Mutating a helical minibinder against a TetR family regulator

The target was a protein from Paracoccaceae containing the C-terminal domain of a TetR family transcriptional regulator. The site was a mostly helical surface with both hydrophobic and charged side chains.

Target sequence: MKARTVGGERPQRLTPEDRRRLIIETTIAGLARGGPEHWTLRQVSRDLGVAPSLITYFFSTWSDLLVGAYQELAERFEAQFSEIANRSGLSARDRLDLYIDAFFSDAWMGEDIAGVYVAFWALGRSETRLRAEMERFSDMTRRDLFPLIQEHAADCGFEGDIATVAETFLFLISGLWYEAAVNPGSVRNPGPGDRARSFIDFAFRHT

Starting minibinder, 75 residues: DDDDDDDAVKRFKEIMRSLLSILFDPDGDLSDDEVAELKLFAFYIYRYFLAYARFRGGDDDDDVDDIFFFFRFLL

Computed backbone of the complex, before any changes:
Amino acid sequence: MKARTVGGERPQRLTPEDRRRLIIETTIAGLARGGPEHWTLRQVSRDLGVAPSLITYFFSTWSDLLVGAYQELAERFEAQFSEIANRSGLSARDRLDLYIDAFFSDAWMGEDIAGVYVAFWALGRSETRLRAEMERFSDMTRRDLFPLIQEHAADCGFEGDIATVAETFLFLISGLWYEAAVNPGSVRNPGPGDRARSFIDFAFRHT
Amino acid sequence: DDDDDDDAVKRFKEIMRSLLSILFDPDGDLSDDEVAELKLFAFYIYRYFLAYARFRGGDDDDDVDDIFFFFRFLL
């Protein structure tokens, strides 16, 4: 059952897609707030109030479920950031500024999402498929971000190594995010978005 | 045998060399504020990569350890 049935109607049977999504959401919530003892199929089944066989119908292993949860967050990120990167009627710099704002928004730096990514990093030491999915996400991010930086660089008349600047920027915003998410309030005066913009201004200075 | 951790390590090394080249260019004319800001950029990138390296497998790469050593003296 999709979330549209919340609050006003008698419960209906969940579609297979709704059940899969509920399992994913429950897993993300468990990763966000729990420690290693909560990062198991057993705990997900307890949180949902279902037998483990319901979960294994959709996700044969814990690794499958972890990959599914990561893919869901990656898809949300791509949907939002691809739209921003390709939004009509704005300069490349305006879209880049919106990208930076969204990247450091509460949706992506909130305590819940930070806890999820810390859990993914810890689990990825032993989960090769999760590592592979993290690399796919990194490639997808480059597909949206690097053309945007290339367009802005062209607007500025930049003649240097655009690829290196773009890669440096991606690592920088990832590092700013990590520091701010792990230690809330640690990146300020100025905040992480303004620091990211300062790098862009420095990299493409005309003088 | 070109695996996934080689690509990320190569990218990190190129980035850090580029930043260090800018910071220590004898012909550069960076203001004190620009130097401080570039060092902070390098610090945040280093923190991210250190976490990434630990996540990847827990084993230290000799090249990563060398970069970590030099970076500690930079900051």

The site included the target's Trp121, Phe171, Leu172, Tyr178, Phe199 and Phe202, along with Arg125, Glu167 and Glu179, and the binder met it mainly through its first and second helices. All structures and changes in binding described here came from computation, not experiment. Each variant was made from the best design so far and compared with it.

The first variant combined Y48R and G58L, and it was predicted to bind far worse. The binder's Tyr48, in the second helix, had rested against the target's Trp121, Phe171, Ser174 and Gly175, while Gly58, in a loop, only grazed the target's Arg125. The variant could not be placed reliably, so its contacts were unknown. Putting a charge where a ring had lain among aromatic neighbours was a plausible cause, though the loop mutation may have contributed.

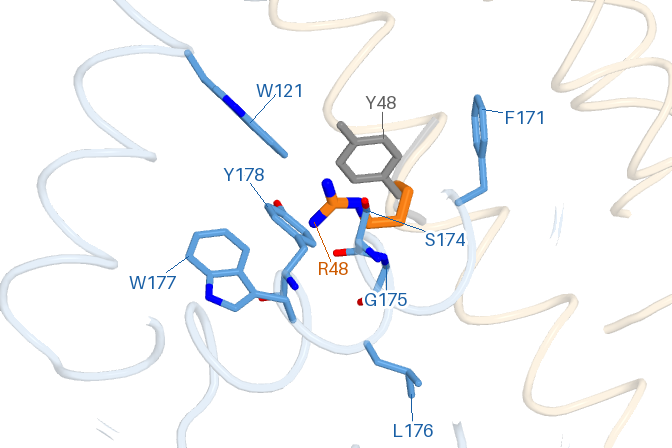
Y48R laid onto the earlier pose near the target's Trp121, Phe171 and Gly175, with the old side chain gray, the new one orange and target residues blue. Throughout, dashed lines are the polar contacts of just the one model drawn; the text counts only contacts that most of the models share.

F41I, in the second helix, weakened the modelled interaction. The binder's Phe41 had lain against the target's Leu172, Ser198 and Phe199, and with isoleucine the binding geometry became uncertain. Isoleucine is hydrophobic too, but shorter and branched near the backbone, which suggested that this spot needed the reach or flat face of a ring.

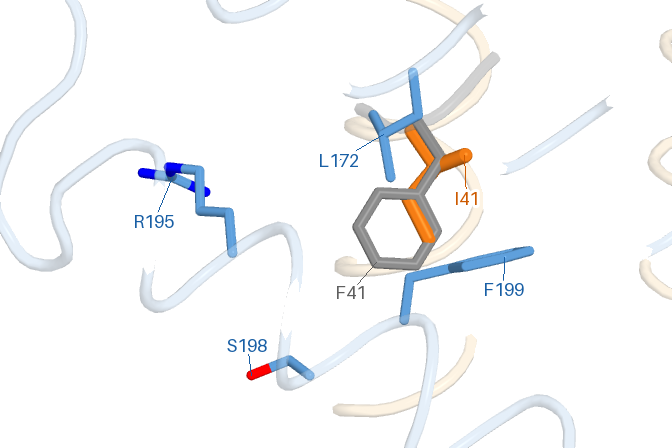
F41I beside the target's Leu172, Ser198 and Phe199.

R11L, R47I and F55L together were predicted to weaken binding greatly. The binder's Arg11, in the first helix, had touched the target's Phe171 and formed a salt bridge with Glu167. In the second helix, Arg47 had paired with the target's Glu179 and Phe55 had leaned on Trp121. No dependable pose emerged. Aliphatic side chains cannot form salt bridges, a likely cost, but the blame could not be divided among the mutations.

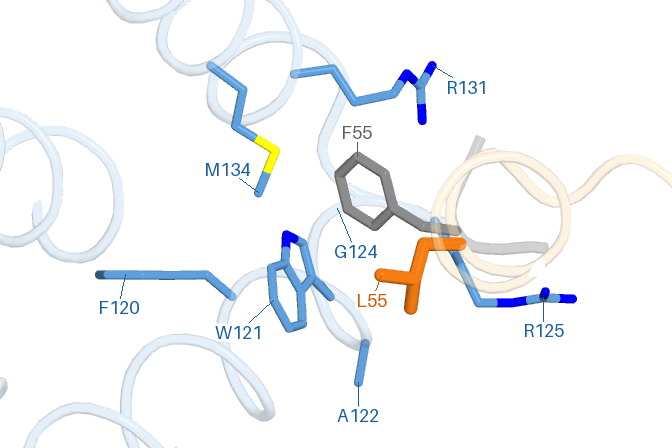
F55L near the target's Trp121, Arg125 and Met134.

With E37K, A51V and F55M, all in the second helix, the design was predicted to bind worse. The binder's Glu37 had hydrogen-bonded to the target's Ser198, Ala51 had touched Tyr178, and Phe55 had met Trp121. The charge reversal, the branched valine or the lost ring could each have mattered, and the variant's placement was too uncertain to tell.

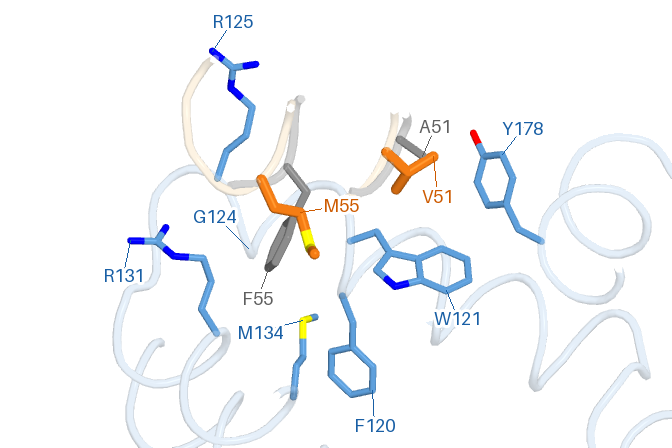
F55M and A51V with the target's Trp121, Arg125 and Tyr178.

Y48E made the modelled interaction much weaker. It removed the binder ring that had lain against the target's Trp121, Phe171, Ser174 and Gly175, and left no trustworthy pose. As a single mutation, it showed that changing this position alone could undo the modelled interface. Glutamate probably covered too little of the patch and was costly to strip of water there.

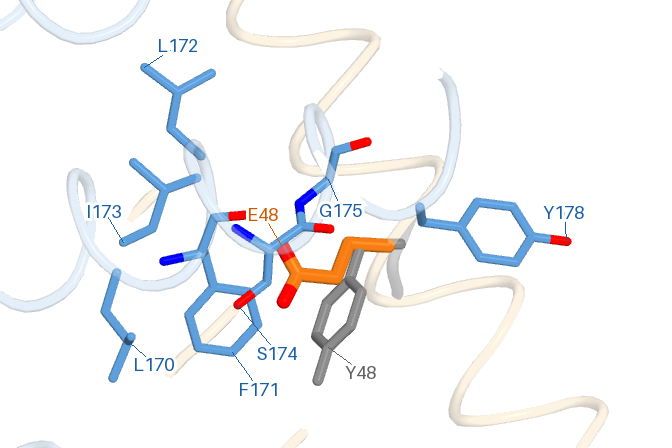
Y48E laid onto the earlier pose near the target's Phe171, Ser174 and Gly175.

I15V, in the first helix, was predicted to strengthen binding and was carried forward. The binder's Val15 touched the target's Glu167, Thr168 and Phe171, just as Ile15 had. Valine keeps the branched hydrophobic shape with one carbon fewer and may have fitted more comfortably, but the contacts themselves did not explain the gain.

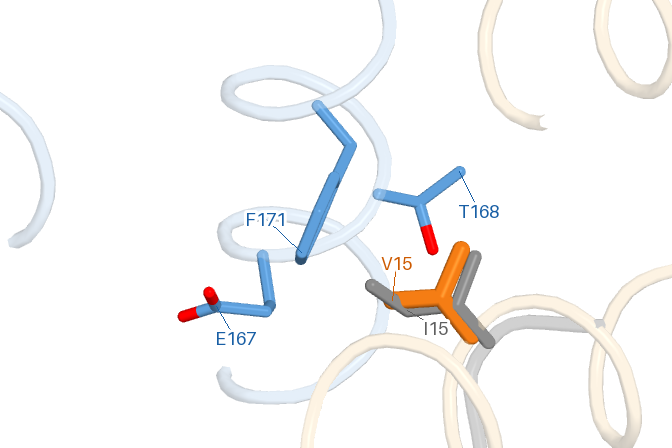
I15V against the target's Glu167, Thr168 and Phe171.

The next variant, S18K with R47M, was predicted to bind much worse than the best design so far. In the first helix, the binder's Lys18 reached the target's Thr164, which serine had only brushed. Met47, however, gave up the salt bridge to the target's Glu179 and made just a glancing contact with Tyr178. The binder's Val15 also lost touch with the target's Phe171. The missing charge pair was a likely cause, although the lysine could not be cleared.

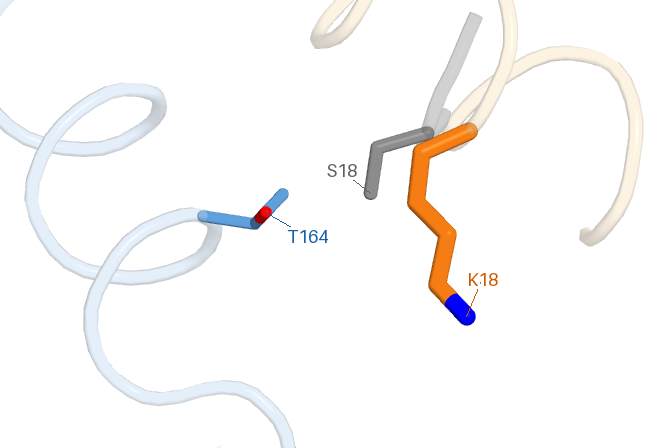
S18K next to the target's Thr164.

D4Y with A51L left predicted binding about the same, and the pair was not kept. In the first helix, the binder's Tyr4 lay against the target's Glu135, where Asp4 had made no lasting contact. Leu51 retained alanine's contact with the target's Tyr178 and extended to Trp121. Leucine is chemically suited to such aromatic neighbours, yet the added contacts brought no net benefit.

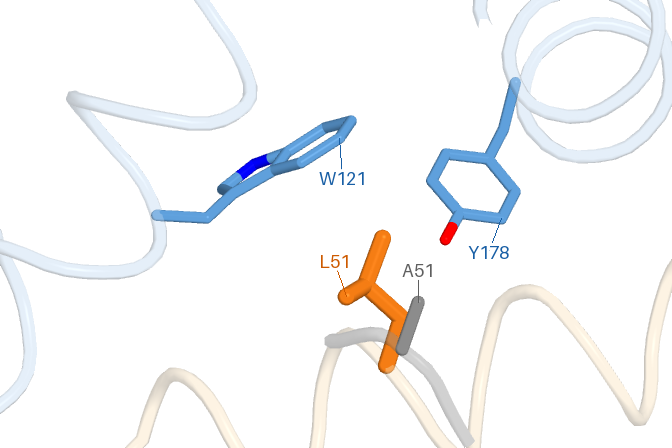
A51L with the target's Trp121 and Tyr178.

The modelled interaction got stronger with D1S, F41W and F55T, and all three were carried forward. The binder's Trp41 kept phenylalanine's contacts with the target's Leu172 and Phe199 and also covered Ser198 and Phe202. Thr55 stayed against the target's Trp121, gave up Ala122 and made a backbone hydrogen bond to Arg131. Position 1, at the binder's tip, had no steady contact before or after. Elsewhere, the binder's Glu37 gained a salt bridge with the target's Arg195, and Tyr44 reached Gly175. The broader ring filling a hydrophobic patch was an appealing explanation, but no mutation was tested separately.

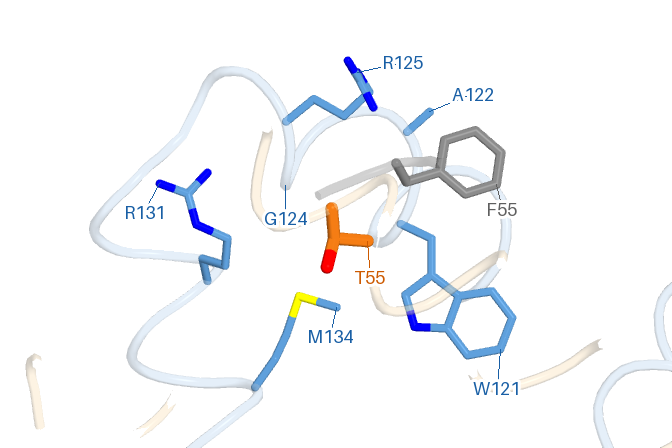
F55T among the target's Trp121, Ala122 and Arg131.

Combining V15A with Y48R was predicted to weaken binding sharply. The binder's Val15 had sat against the target's Glu167, Thr168 and Phe171, and Tyr48 against Trp121, Phe171, Ser174 and Gly175, so both mutations took hydrophobic surface away from Phe171. The variant had no reliable placement. This matched the earlier losses with a charge at position 48 and left alanine's own effect unknown.

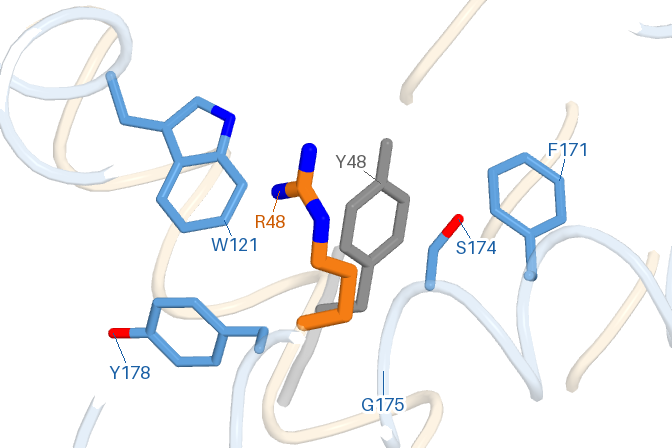
Y48R near the target's Trp121, Phe171 and Gly175.

D5S made no real difference to the modelled interaction and was left out. Neither aspartate nor serine at this position, early in the binder's first helix, held a steady contact with the target, so there was presumably little to gain or lose.

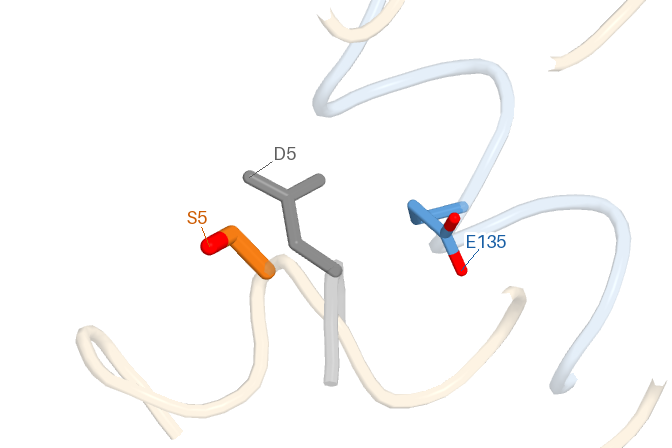
D5S shown with the target's Glu135.

On its own, R11M was predicted to bind worse. The binder's Arg11 had lain against the target's Arg142, Glu167 and Phe171, and methionine kept only Glu167 and Phe171. Removing the positive charge beside Arg142 might have seemed helpful, but arginine's length and its attraction to the nearby Glu167 may have outweighed that repulsion.

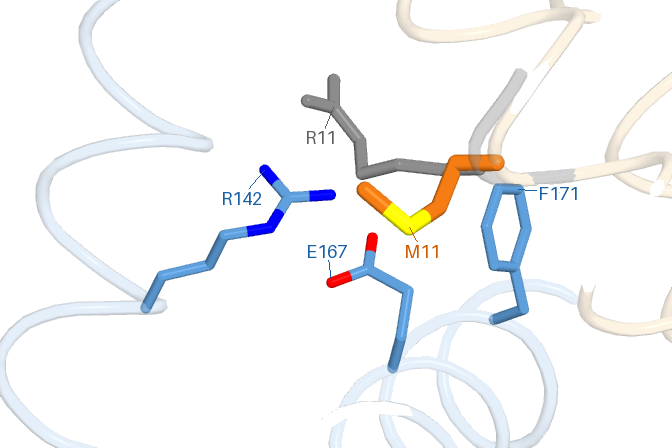
R11M beside the target's Arg142, Glu167 and Phe171.

F12L and L19I, both in the first helix, weakened the modelled interaction. The binder's Phe12 had rested on the target's Phe171, which leucine hardly reached, and Ile19 lost the contact that Leu19 had made with Thr168. Farther away, the binder's Tyr44 lost the target's Leu172, and Thr55 lost its hydrogen bond to Arg131. Both mutations preserved hydrophobicity, so size and shape probably mattered, though their shares were unclear.

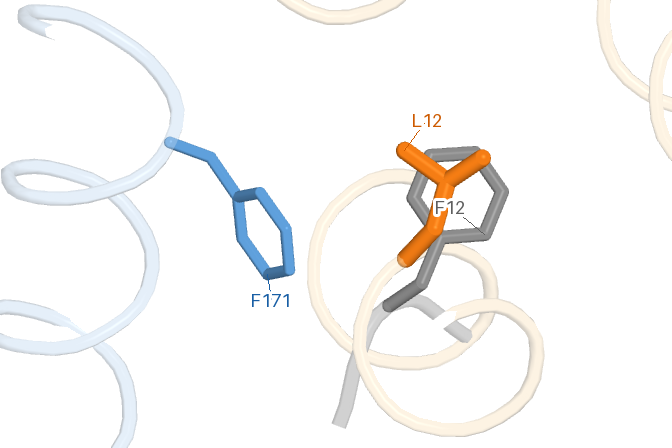
F12L facing the target's Phe171.

For W41Y with R47Q, the prediction was weaker binding. The binder's Tyr41 still touched the target's Leu172 and Phe199 and hydrogen-bonded to the Phe199 backbone, but no longer covered Ser198 or Phe202. Gln47 lost the salt bridge to the target's Glu179 and only skimmed Tyr178, while the binder's Leu19 slipped off Thr168. The new hydrogen bond apparently did not make up for the smaller ring and the lost charge together.

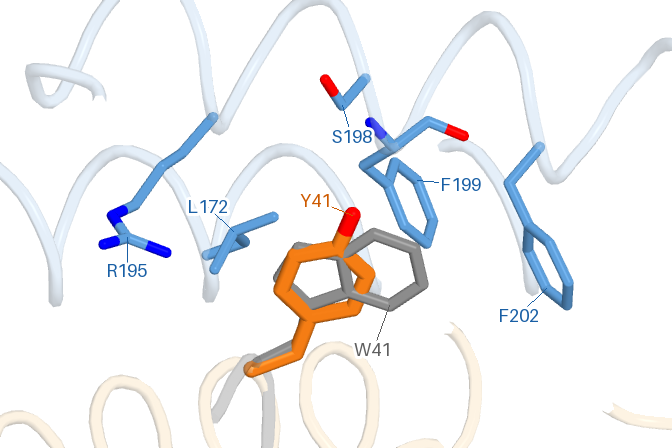
W41Y near the target's Leu172, Phe199 and Phe202.

R54D, in the second helix, left the modelled interaction essentially unchanged and was not adopted. The binder's Arg54 had made a backbone hydrogen bond to the target's Arg125, whereas Asp54 scarcely touched it. The binder's Leu38 also lost contact with the target's Phe202. An acid near an arginine can look attractive, but no salt bridge formed.

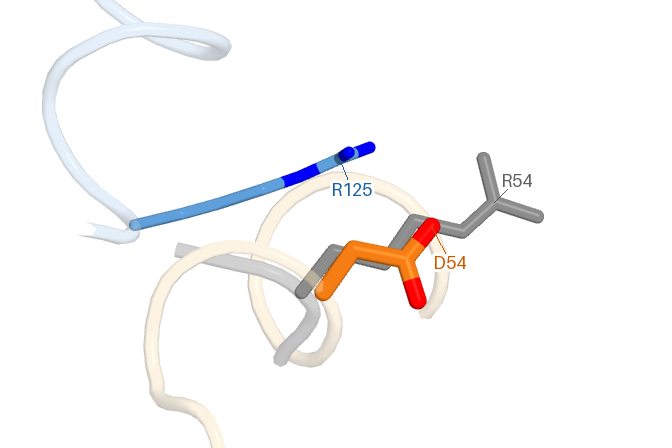
R54D beside the target's Arg125.

A51L paired with R54Y was predicted to bind better, and both were kept. The binder's Leu51 again added the target's Trp121 to its contact with Tyr178. Tyr54 preserved the backbone hydrogen bond to the target's Arg125 and also lay against that residue, as aromatic rings often do with arginine. The binder's Thr55 traded its bond to the target's Arg131 for one to the Trp121 backbone. A51L had brought no gain alongside D4Y, which hinted at a role for Tyr54, but the background had changed and neither mutation was isolated.

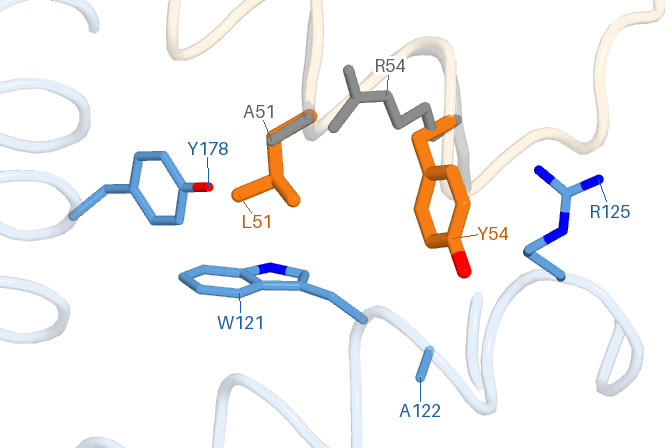
R54Y and A51L with the target's Trp121, Arg125 and Tyr178.

That variant was the best overall, carrying D1S, I15V, F41W, A51L, R54Y and F55T. It was predicted to bind far better than the starting design, with a confidently modelled interface.

Final sequence: SDDDDDDAVKRFKEVMRSLLSILFDPDGDLSDDEVAELKLWAFYIYRYFLLYAYTRGGDDDDDVDDIFFFFRFLL

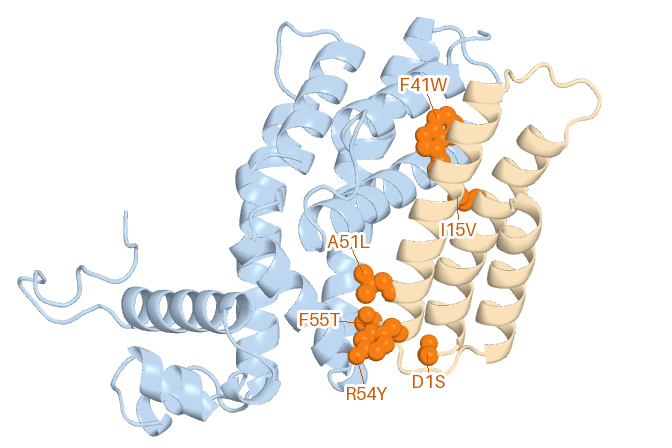
The whole final complex, with the target pale blue, the binder pale orange and the side chains that differ from the start as orange spheres.

The predictions favored a binder that covered the target's hydrophobic surface with well-fitted side chains. On the second helix, that meant tyrosine at 48 against the target's Phe171, Ser174 and Gly175, and a large ring at 41, tryptophan in the best design, over Leu172, Phe199 and Phe202. The binder's Tyr44 and Ile45 filled in between them, though neither was varied. On the first helix, valine was preferred to isoleucine at 15, and Phe12 joined it against the target's Phe171.

Around that core, the predictions favored arginine at binder position 11, near the target's Glu167, and probably at 47, paired with Glu179, although Arg47 was only ever replaced alongside other mutations. The binder's Leu51, Tyr54 and Thr55 suited the region around the target's Trp121, Arg125 and Tyr178 as a group. The changes to avoid, going by these models, were a charge at 48, a shorter aliphatic side chain at 41, and the loss of either arginine.